Engineer: This site on a MIP18 family-like domain-containing protein from Actinomycetota mixes acidic side chains with hydrophobic patches, mostly on helices. How can an antibody Fv cover it when burying charges costs them their water?

The target is: MAALAEDPSADLVRDLLHGVIDPELGIDIVELGLLREVTVQAGVARIRFTVTTPACPLSGYIEDEIHACLAQAPNLRQVLVESELEPPWRPEDMSEIARQALGWKD

The starting heavy chain (HC) and light chain (LC), each numbered sequentially, are: VH: EVTLKESGPALVKPTQTLTLTCTFSGFSMSDDYVVVGWIRQPPGKALEWLANIRSNDRKYYNPSLKNRLTISKDTSKNQVVLTMTNMDPVDTATYYCARLSAHSFGVWGQGTMVTVSS VL: DIQMTQSPSSLSASVGDRVTITCLASEDISLSLAWYQQKPGKAPKLLIYAASYLQSGVPSRFSGSGSGTDYTLTISSLQPEDFATYYCQQMRVGIATFGGGTKVEIK

The two are predicted to dock like this:
């Protein structure tokens, strides 16, 4: 509501990022636990993310999808996206929902 | 202010190719990560998405219509063009262009009615 | 393709009523859902994006909720200007699908 006319919250940005789907697993990057940083300050969103495997085209694809997802979002003037391969992603980083969707068990 | 306006023929004969142009202002396809899409609505029926084009020229098409649709852009003219081949009376509809933001169409053109008949 | 089942297809209501419209996705759409209002002869107008966030200028009587496959638009106290057709729309993986629409009419 009126709060979205100022700096958008990091929660809004994170909710929007559910729209970014890992193309190999078919699960969004938030549920997969790929986000390392989501912050918003002075209209600038900073997103650091990792990938489930460090295969060459995957990080570029996800970076482009993050930018497209957040482009022209209300009150964001800039989006900074960076991949971070260290530390490596682990299956334990996934949400409960993602683990169940993939059939992963303790 | 962001605006979009559709233009093209009001009447098309069956089997002909429809070409629609979306002319917009208040933003540019030279801007990063801009997306413009096309949506149609037959009289009295639901909305149907057709295609999107991103400023980096990435394109997405409705799978059921993919073989009939081509979307392109002319950044210098602030235009996006949709071509739909082999028109049929069932394609009679109002055609809209719209700008996508946050996976939603936030700004729409007024629409243009296209009738397909002999 | 993700299918969107919107219900009801129509409803009759009075000014002041609480109205609830639902959309069911054939698979998880991860909050990538929008709601639109359309009046006769006009283009659709975005109401809600990302399942629950109000577009600028939309009255607070409109709200969206849901997750996964099940999503709801609620109008808490229907106003005369709210008699219209409402559509949901998903856009996961760059392909959009609209629901069949819900016509809200005066009782």
């Amino acid at each position: 509501m009126a709060a979205l006319a100022e700096d958008p919250s990091a929660d809004l940005v994170r909710d929007l990022l559910h729209g970014v789907i890992d193309p190999e697993l078919g699960i969004d990057i938030v549920e997969l636990g790929l986000l390392r940083e989501v912050t918003v300050q002075a209209g600038v969103a900073r997103i650091r993310f990792t990938v489930t495997t460090p295969a060459c085209p995957l990080s570029g694809y996800i970076e482009d999808e993050i930018h497209a997802c957040l482009a022209q979002a209300p009150n964001l003037r800039q989006v900074l996206v960076e991949s971070e391969l260290e530390p490596p992603w682990r299956p334990e980083d996934m949400s409960e929902i993602a683990r169940q969707a993939l059939g992963w068990k303790d | 202010e962001v605006t979009l306006k559709e233009s093209g023929p009001a009447l098309v004969k069956p089997t002909q190719t429809l070409t629609l142009t979306c002319t917009f202002s208040g933003f540019s396809m030279s801007d990063d990560y801009v997306v413009v899409g096309w949506i149609r609505q037959p009289p009295g029926k639901a909305l149907e998405w057709l295609a999107n084009i991103r400023s980096n020229d990435r394109k997405y098409y409705n799978p059921s219509l993919k073989n009939r649709l081509t979307i392109s852009k002319d950044t210098s003219k602030n235009q996006v063009v949709l071509t739909m081949t082999n028109m049929d009376p069932v394609d009679t509809a109002t055609y809209y262009c719209a700008r996508l933001s946050a996976h939603s169409f936030g700004v729409w053109g007024q629409g243009t009615m296209v009738t397909v008949s002999s | 393709d993700i299918q969107m089942t919107q219900s009801p297809s129509s409803l009759s209501a009075s000014v002041g009523d609480r109205v609830t419209i639902t959309c069911l996705a054939s698979e998880d759409i991860s909050l990538s859902l929008a709601w639109y209002q359309q009046k006769p002869g006009k283009a659709p107008k975005l109401l809600i994006y990302a399942a629950s966030y109000l577009q600028s200028g939309v009255p607070s009587r409109f709200s969206g909720s849901g997750s996964g496959t099940d999503y709801t638009l609620t109008i808490s106290s229907l106003q005369p200007e709210d008699f219209a057709t409402y559509y949901c729309q998903q856009m996961r993986v760059g392909i959009a699908t609209f629901g069949g629409g819900t016509k809200v009419e005066i009782k």

Analyst: All structures and binding effects here are inferred by computation, and none is measured.

Engineer: What does HC serine 101 to histidine do?

Analyst: It scores below the start. HC Ser101 hydrogen-bonds to the backbone of target Gln72. The histidine has no reliable placement, but its ring may be unable to reproduce that short-range bond.

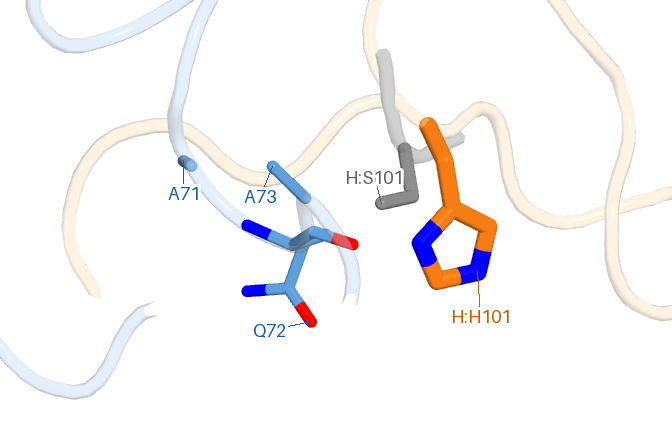
HC serine 101 to histidine near target Ala71, Gln72 and Ala73, with the old side chain gray, the new orange and the target blue. Throughout, dashed lines are the polar contacts of just the one model drawn; the text counts only contacts that most of the models share.

Engineer: And LC serine 30 to isoleucine?

Analyst: That is a large predicted loss. LC Ser30 rests against target His18 and hydrogen-bonds to target Asp28. The candidate's pose is uncertain, though a bulkier, greasy group plausibly suits these polar neighbors poorly.

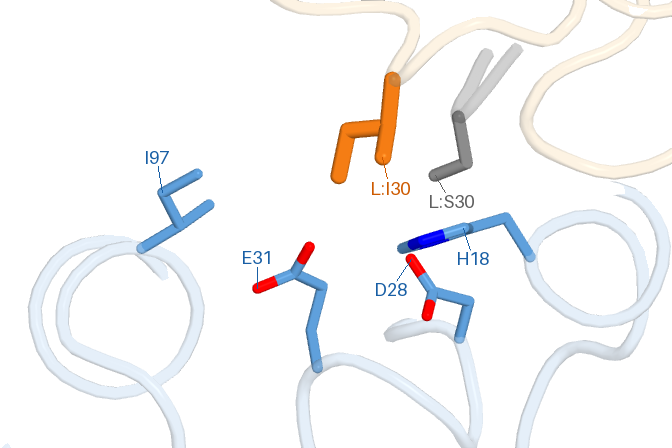
LC serine 30 to isoleucine near target His18, Asp28 and Glu31.

Engineer: What about HC alanine 102 to isoleucine with LC tyrosine 49 to phenylalanine?

Analyst: The pair scores far below the start. HC Ala102 grazes target Leu16, Cys69 and Ala71, while framework residue LC Tyr49 lies against target Leu16 and Pro74. No dependable pose emerges, and the added bulk, the missing hydroxyl or both could be responsible.

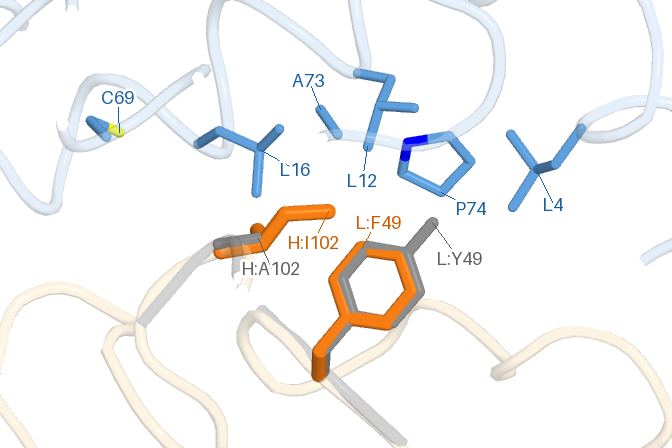
HC alanine 102 to isoleucine and LC tyrosine 49 to phenylalanine near target Leu16, Cys69 and Pro74.

Engineer: How does HC asparagine 56 to arginine fare?

Analyst: It outperforms the start in silico and becomes the current lead. The asparagine, in CDR-H2, has no lasting contact. Arginine lies along target Gly60 and Tyr61 and forms a salt bridge with target Asp64, so reach and charge probably both help.

The pose also shifts. HC Ser55 now meets target Tyr61 and hydrogen-bonds to target Glu65 through backbone and side chain. LC Ser30 loses its bond to target Asp28, and LC Arg92 and Val93 ease away from target Ile21.

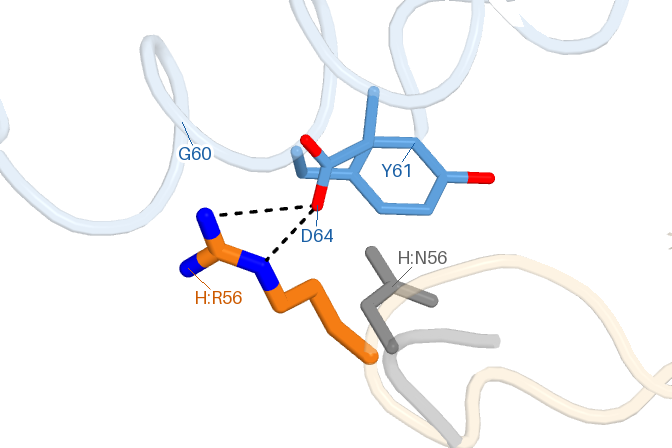
HC asparagine 56 to arginine near target Gly60, Tyr61 and Asp64.

Engineer: On that lead, what about LC serine 32 to threonine?

Analyst: It is computed to be unfavorable. Threonine sits against target His18, which serine only brushes, and the binder shifts, gaining contacts with target Asp15, Gln72 and Pro74. However, HC Ser55 loses its hold on target Tyr61 and Glu65, which may outweigh those additions.

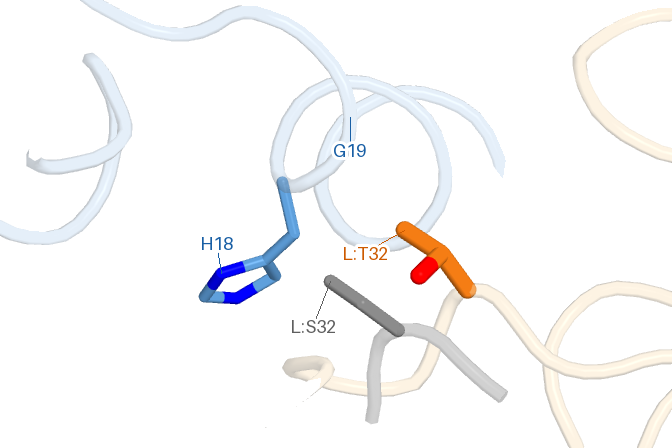
LC serine 32 to threonine near target His18 and Gly19.

Engineer: And HC serine 55 to lysine with LC tyrosine 49 to methionine?

Analyst: Together they are predicted to weaken binding greatly. In the lead, HC Ser55 hydrogen-bonds to target Glu65 and LC Tyr49 covers target Leu16. Flexible replacements might disturb either contact, but the geometry is unresolved and neither swap can be singled out.

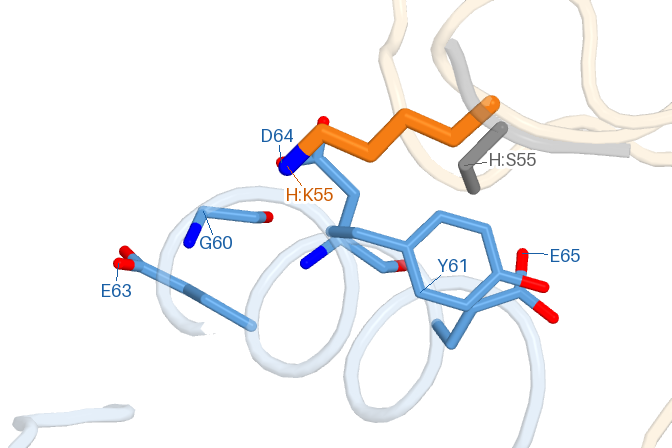
HC serine 55 to lysine near target Tyr61, Asp64 and Glu65.

Engineer: What does HC serine 55 to arginine do alone?

Analyst: It scores far below the current lead, with no trustworthy pose. Serine fits closely against target Tyr61 and Glu65. Despite the nearby acids, this position seems to need a compact hydrogen-bonding group more than a long cation.

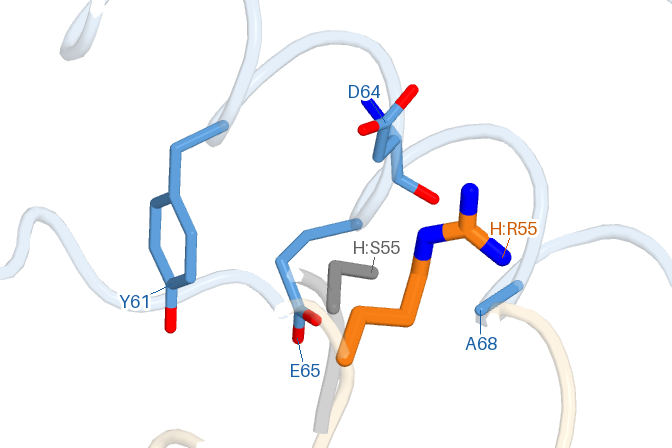
HC serine 55 to arginine near target Tyr61, Asp64 and Glu65.

Engineer: How about HC alanine 102 to tyrosine?

Analyst: The predicted loss is large. Alanine only skims target Leu16, Gly19 and Cys69, but light contact need not mean spare room. The ring cannot be placed reliably, and crowding would also fit the isoleucine candidate.

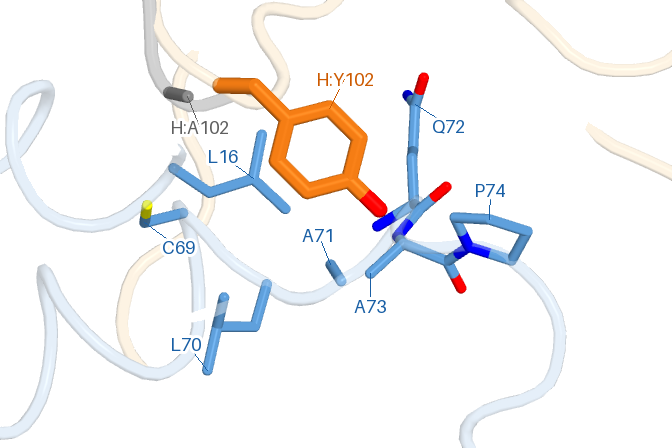
HC alanine 102 to tyrosine near target Leu16, Cys69 and Gln72.

Engineer: And HC arginine 56 to tyrosine?

Analyst: It underperforms the lead in silico. Tyrosine still lies against target Gly60 and Tyr61 but lacks the salt bridge to target Asp64, suggesting that packing alone gives less. Elsewhere, HC Ser104 gains a hydrogen bond to target Gln72, while HC Ser101 loses its bond to the backbone of target Cys69.

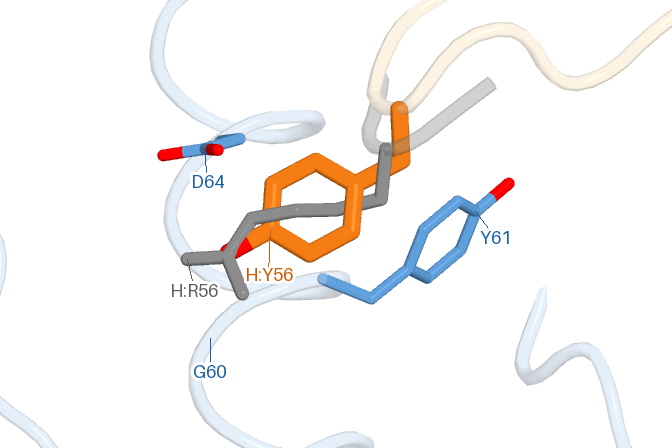
HC arginine 56 to tyrosine near target Gly60, Tyr61 and Asp64.

Engineer: What about HC arginine 56 to lysine?

Analyst: This scores below the lead too. Lysine touches target Asp64 and keeps the salt bridge, but gives up target Gly60 and Tyr61. Arginine's flat, charged guanidinium apparently combines what tyrosine and lysine offer separately, and it stays.

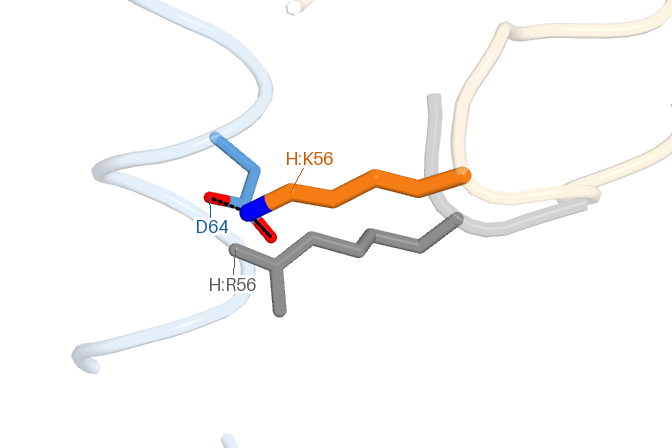
HC arginine 56 to lysine near target Asp64.

Engineer: How does HC arginine 54 to histidine fare with HC tyrosine 60 to tryptophan?

Analyst: The combination is computed to be strongly unfavorable. HC Arg54 forms a salt bridge with target Glu65, and HC Tyr60 lightly touches target Pro23 and Tyr61. Mostly neutral histidine could forfeit the bridge, or tryptophan could crowd its neighbors. The pose is unsettled, and this candidate cannot separate the swaps.

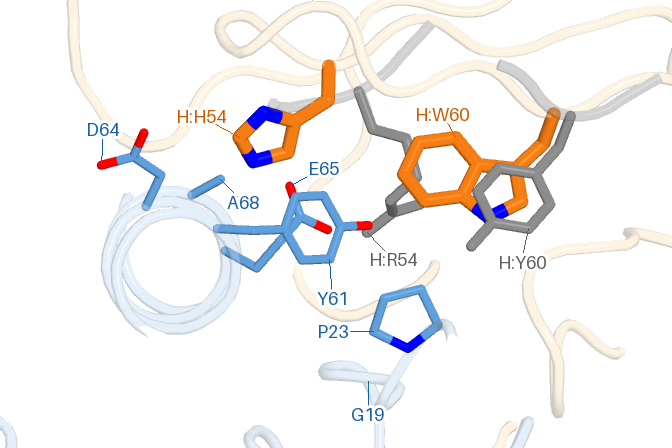
HC arginine 54 to histidine and HC tyrosine 60 to tryptophan near target Pro23, Tyr61 and Glu65.

Engineer: And LC serine 30 to leucine?

Analyst: It scores far below the lead, without a credible pose. By now the serine only grazes target His18, Asp28 and Glu31, so a lost hydrogen bond cannot readily explain this. As with isoleucine, hydrophobic bulk beside polar residues is the likelier problem.

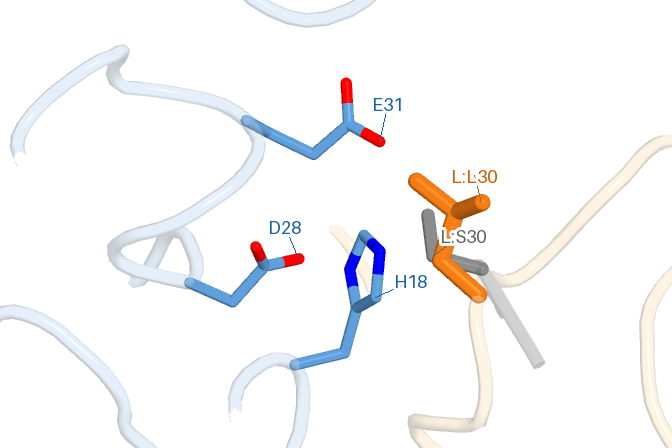
LC serine 30 to leucine near target His18, Asp28 and Glu31.

Engineer: What does HC arginine 54 to threonine do?

Analyst: It is predicted to weaken binding sharply. The new arrangement is uncertain, but short, neutral threonine cannot replace the salt bridge to target Glu65. This isolated swap suggests that HC Arg54 matters in itself.

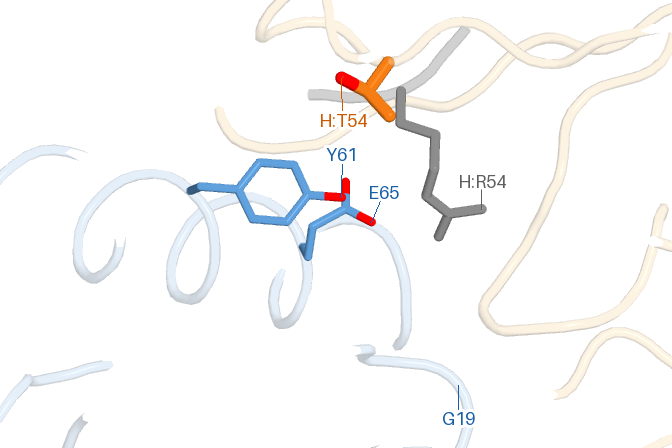
HC arginine 54 to threonine near target Gly19, Tyr61 and Glu65.

Engineer: How about LC arginine 92 to aspartate?

Analyst: It underperforms the lead in silico by a wide margin. This CDR-L3 arginine only brushes target Ile21, Ile27 and Ile97, and the candidate has no reliable pose, so contacts do not explain the result. Repulsion from the acidic surface is a possibility.

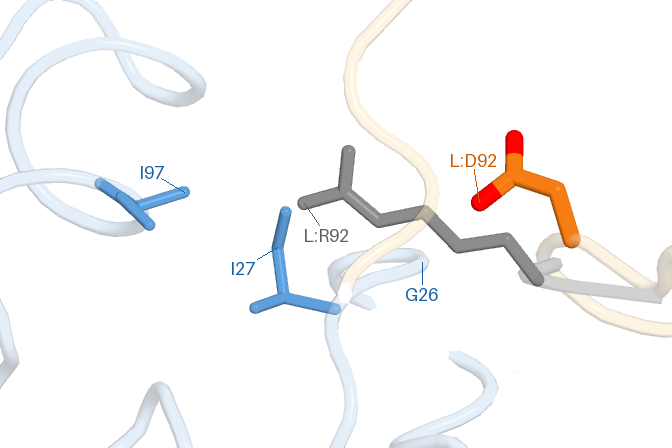
LC arginine 92 to aspartate near target Gly26, Ile27 and Ile97.

Engineer: And HC serine 55 to threonine with HC alanine 102 to serine?

Analyst: The pair is a predicted gain and becomes the current lead. HC Thr55 keeps the hydrogen bonds to target Glu65 and trades contact with target Tyr61 for target Asp64. Where alanine made only glancing contact, HC Ser102 settles against target Leu16 and hydrogen-bonds to its backbone. Both add little bulk, which may suit tight spaces, but neither can be credited alone.

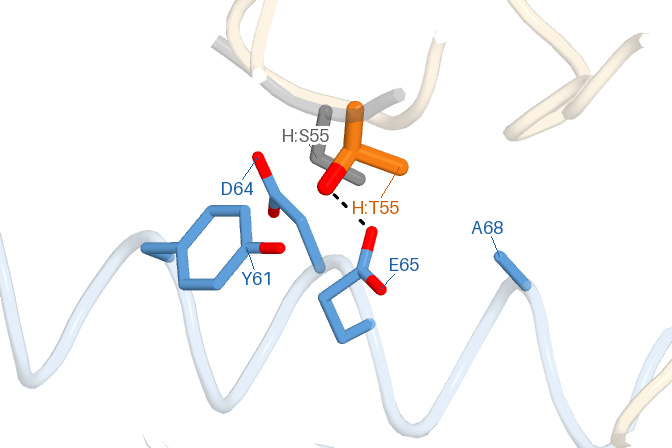
HC serine 55 to threonine near target Tyr61, Asp64 and Glu65.

Engineer: Which design is best overall?

Analyst: The one carrying HC Thr55, Arg56 and Ser102, which scores far above the start and has a confidently predicted interface.

Its sequence is: VH: EVTLKESGPALVKPTQTLTLTCTFSGFSMSDDYVVVGWIRQPPGKALEWLANIRTRDRKYYNPSLKNRLTISKDTSKNQVVLTMTNMDPVDTATYYCARLSSHSFGVWGQGTMVTVSS VL: DIQMTQSPSSLSASVGDRVTITCLASEDISLSLAWYQQKPGKAPKLLIYAASYLQSGVPSRFSGSGSGTDYTLTISSLQPEDFATYYCQQMRVGIATFGGGTKVEIK

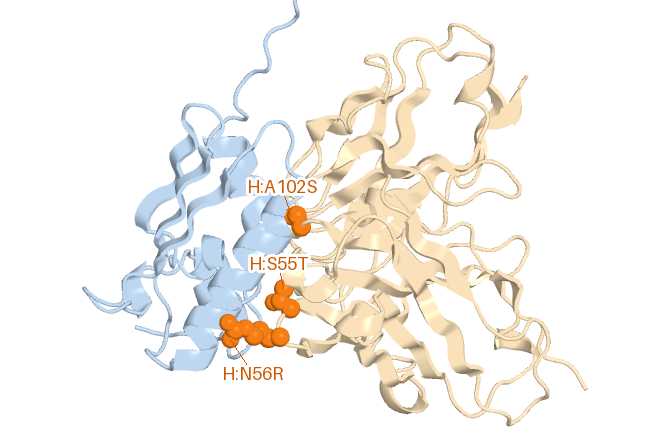
The whole final complex, with the target pale blue, the binder pale orange and side chains that differ from the start as orange spheres.

Engineer: So what does this target want from a binder?

Analyst: The predictions favor a CDR-H2 that complements the acidic helix. HC Arg54 pairs with target Glu65, HC Arg56 pairs with target Asp64 while covering target Gly60 and Tyr61, and a small hydroxyl residue sits between them. From CDR-H1, HC Tyr33 lies against target Asp64, His67 and Ala68.

In CDR-H3, they favor polar groups that reach the target's backbone: HC Ser101, Ser102 and His103 bond to target Cys69, Leu16 and Gly19, respectively. In the final model, LC Tyr49 and Tyr53 cover target Leu16 and Leu12, LC Ser30 hydrogen-bonds to target Glu31, and LC Arg92 forms a salt bridge with target Asp28.

They disfavor large side chains at HC 55, 101 and 102, hydrophobic bulk at LC 30, threonine at LC 32, an acid at LC 92, and giving up arginine at HC 54 or 56. Positive charge is expected to help where the side chain has both the reach and the room to meet an acid.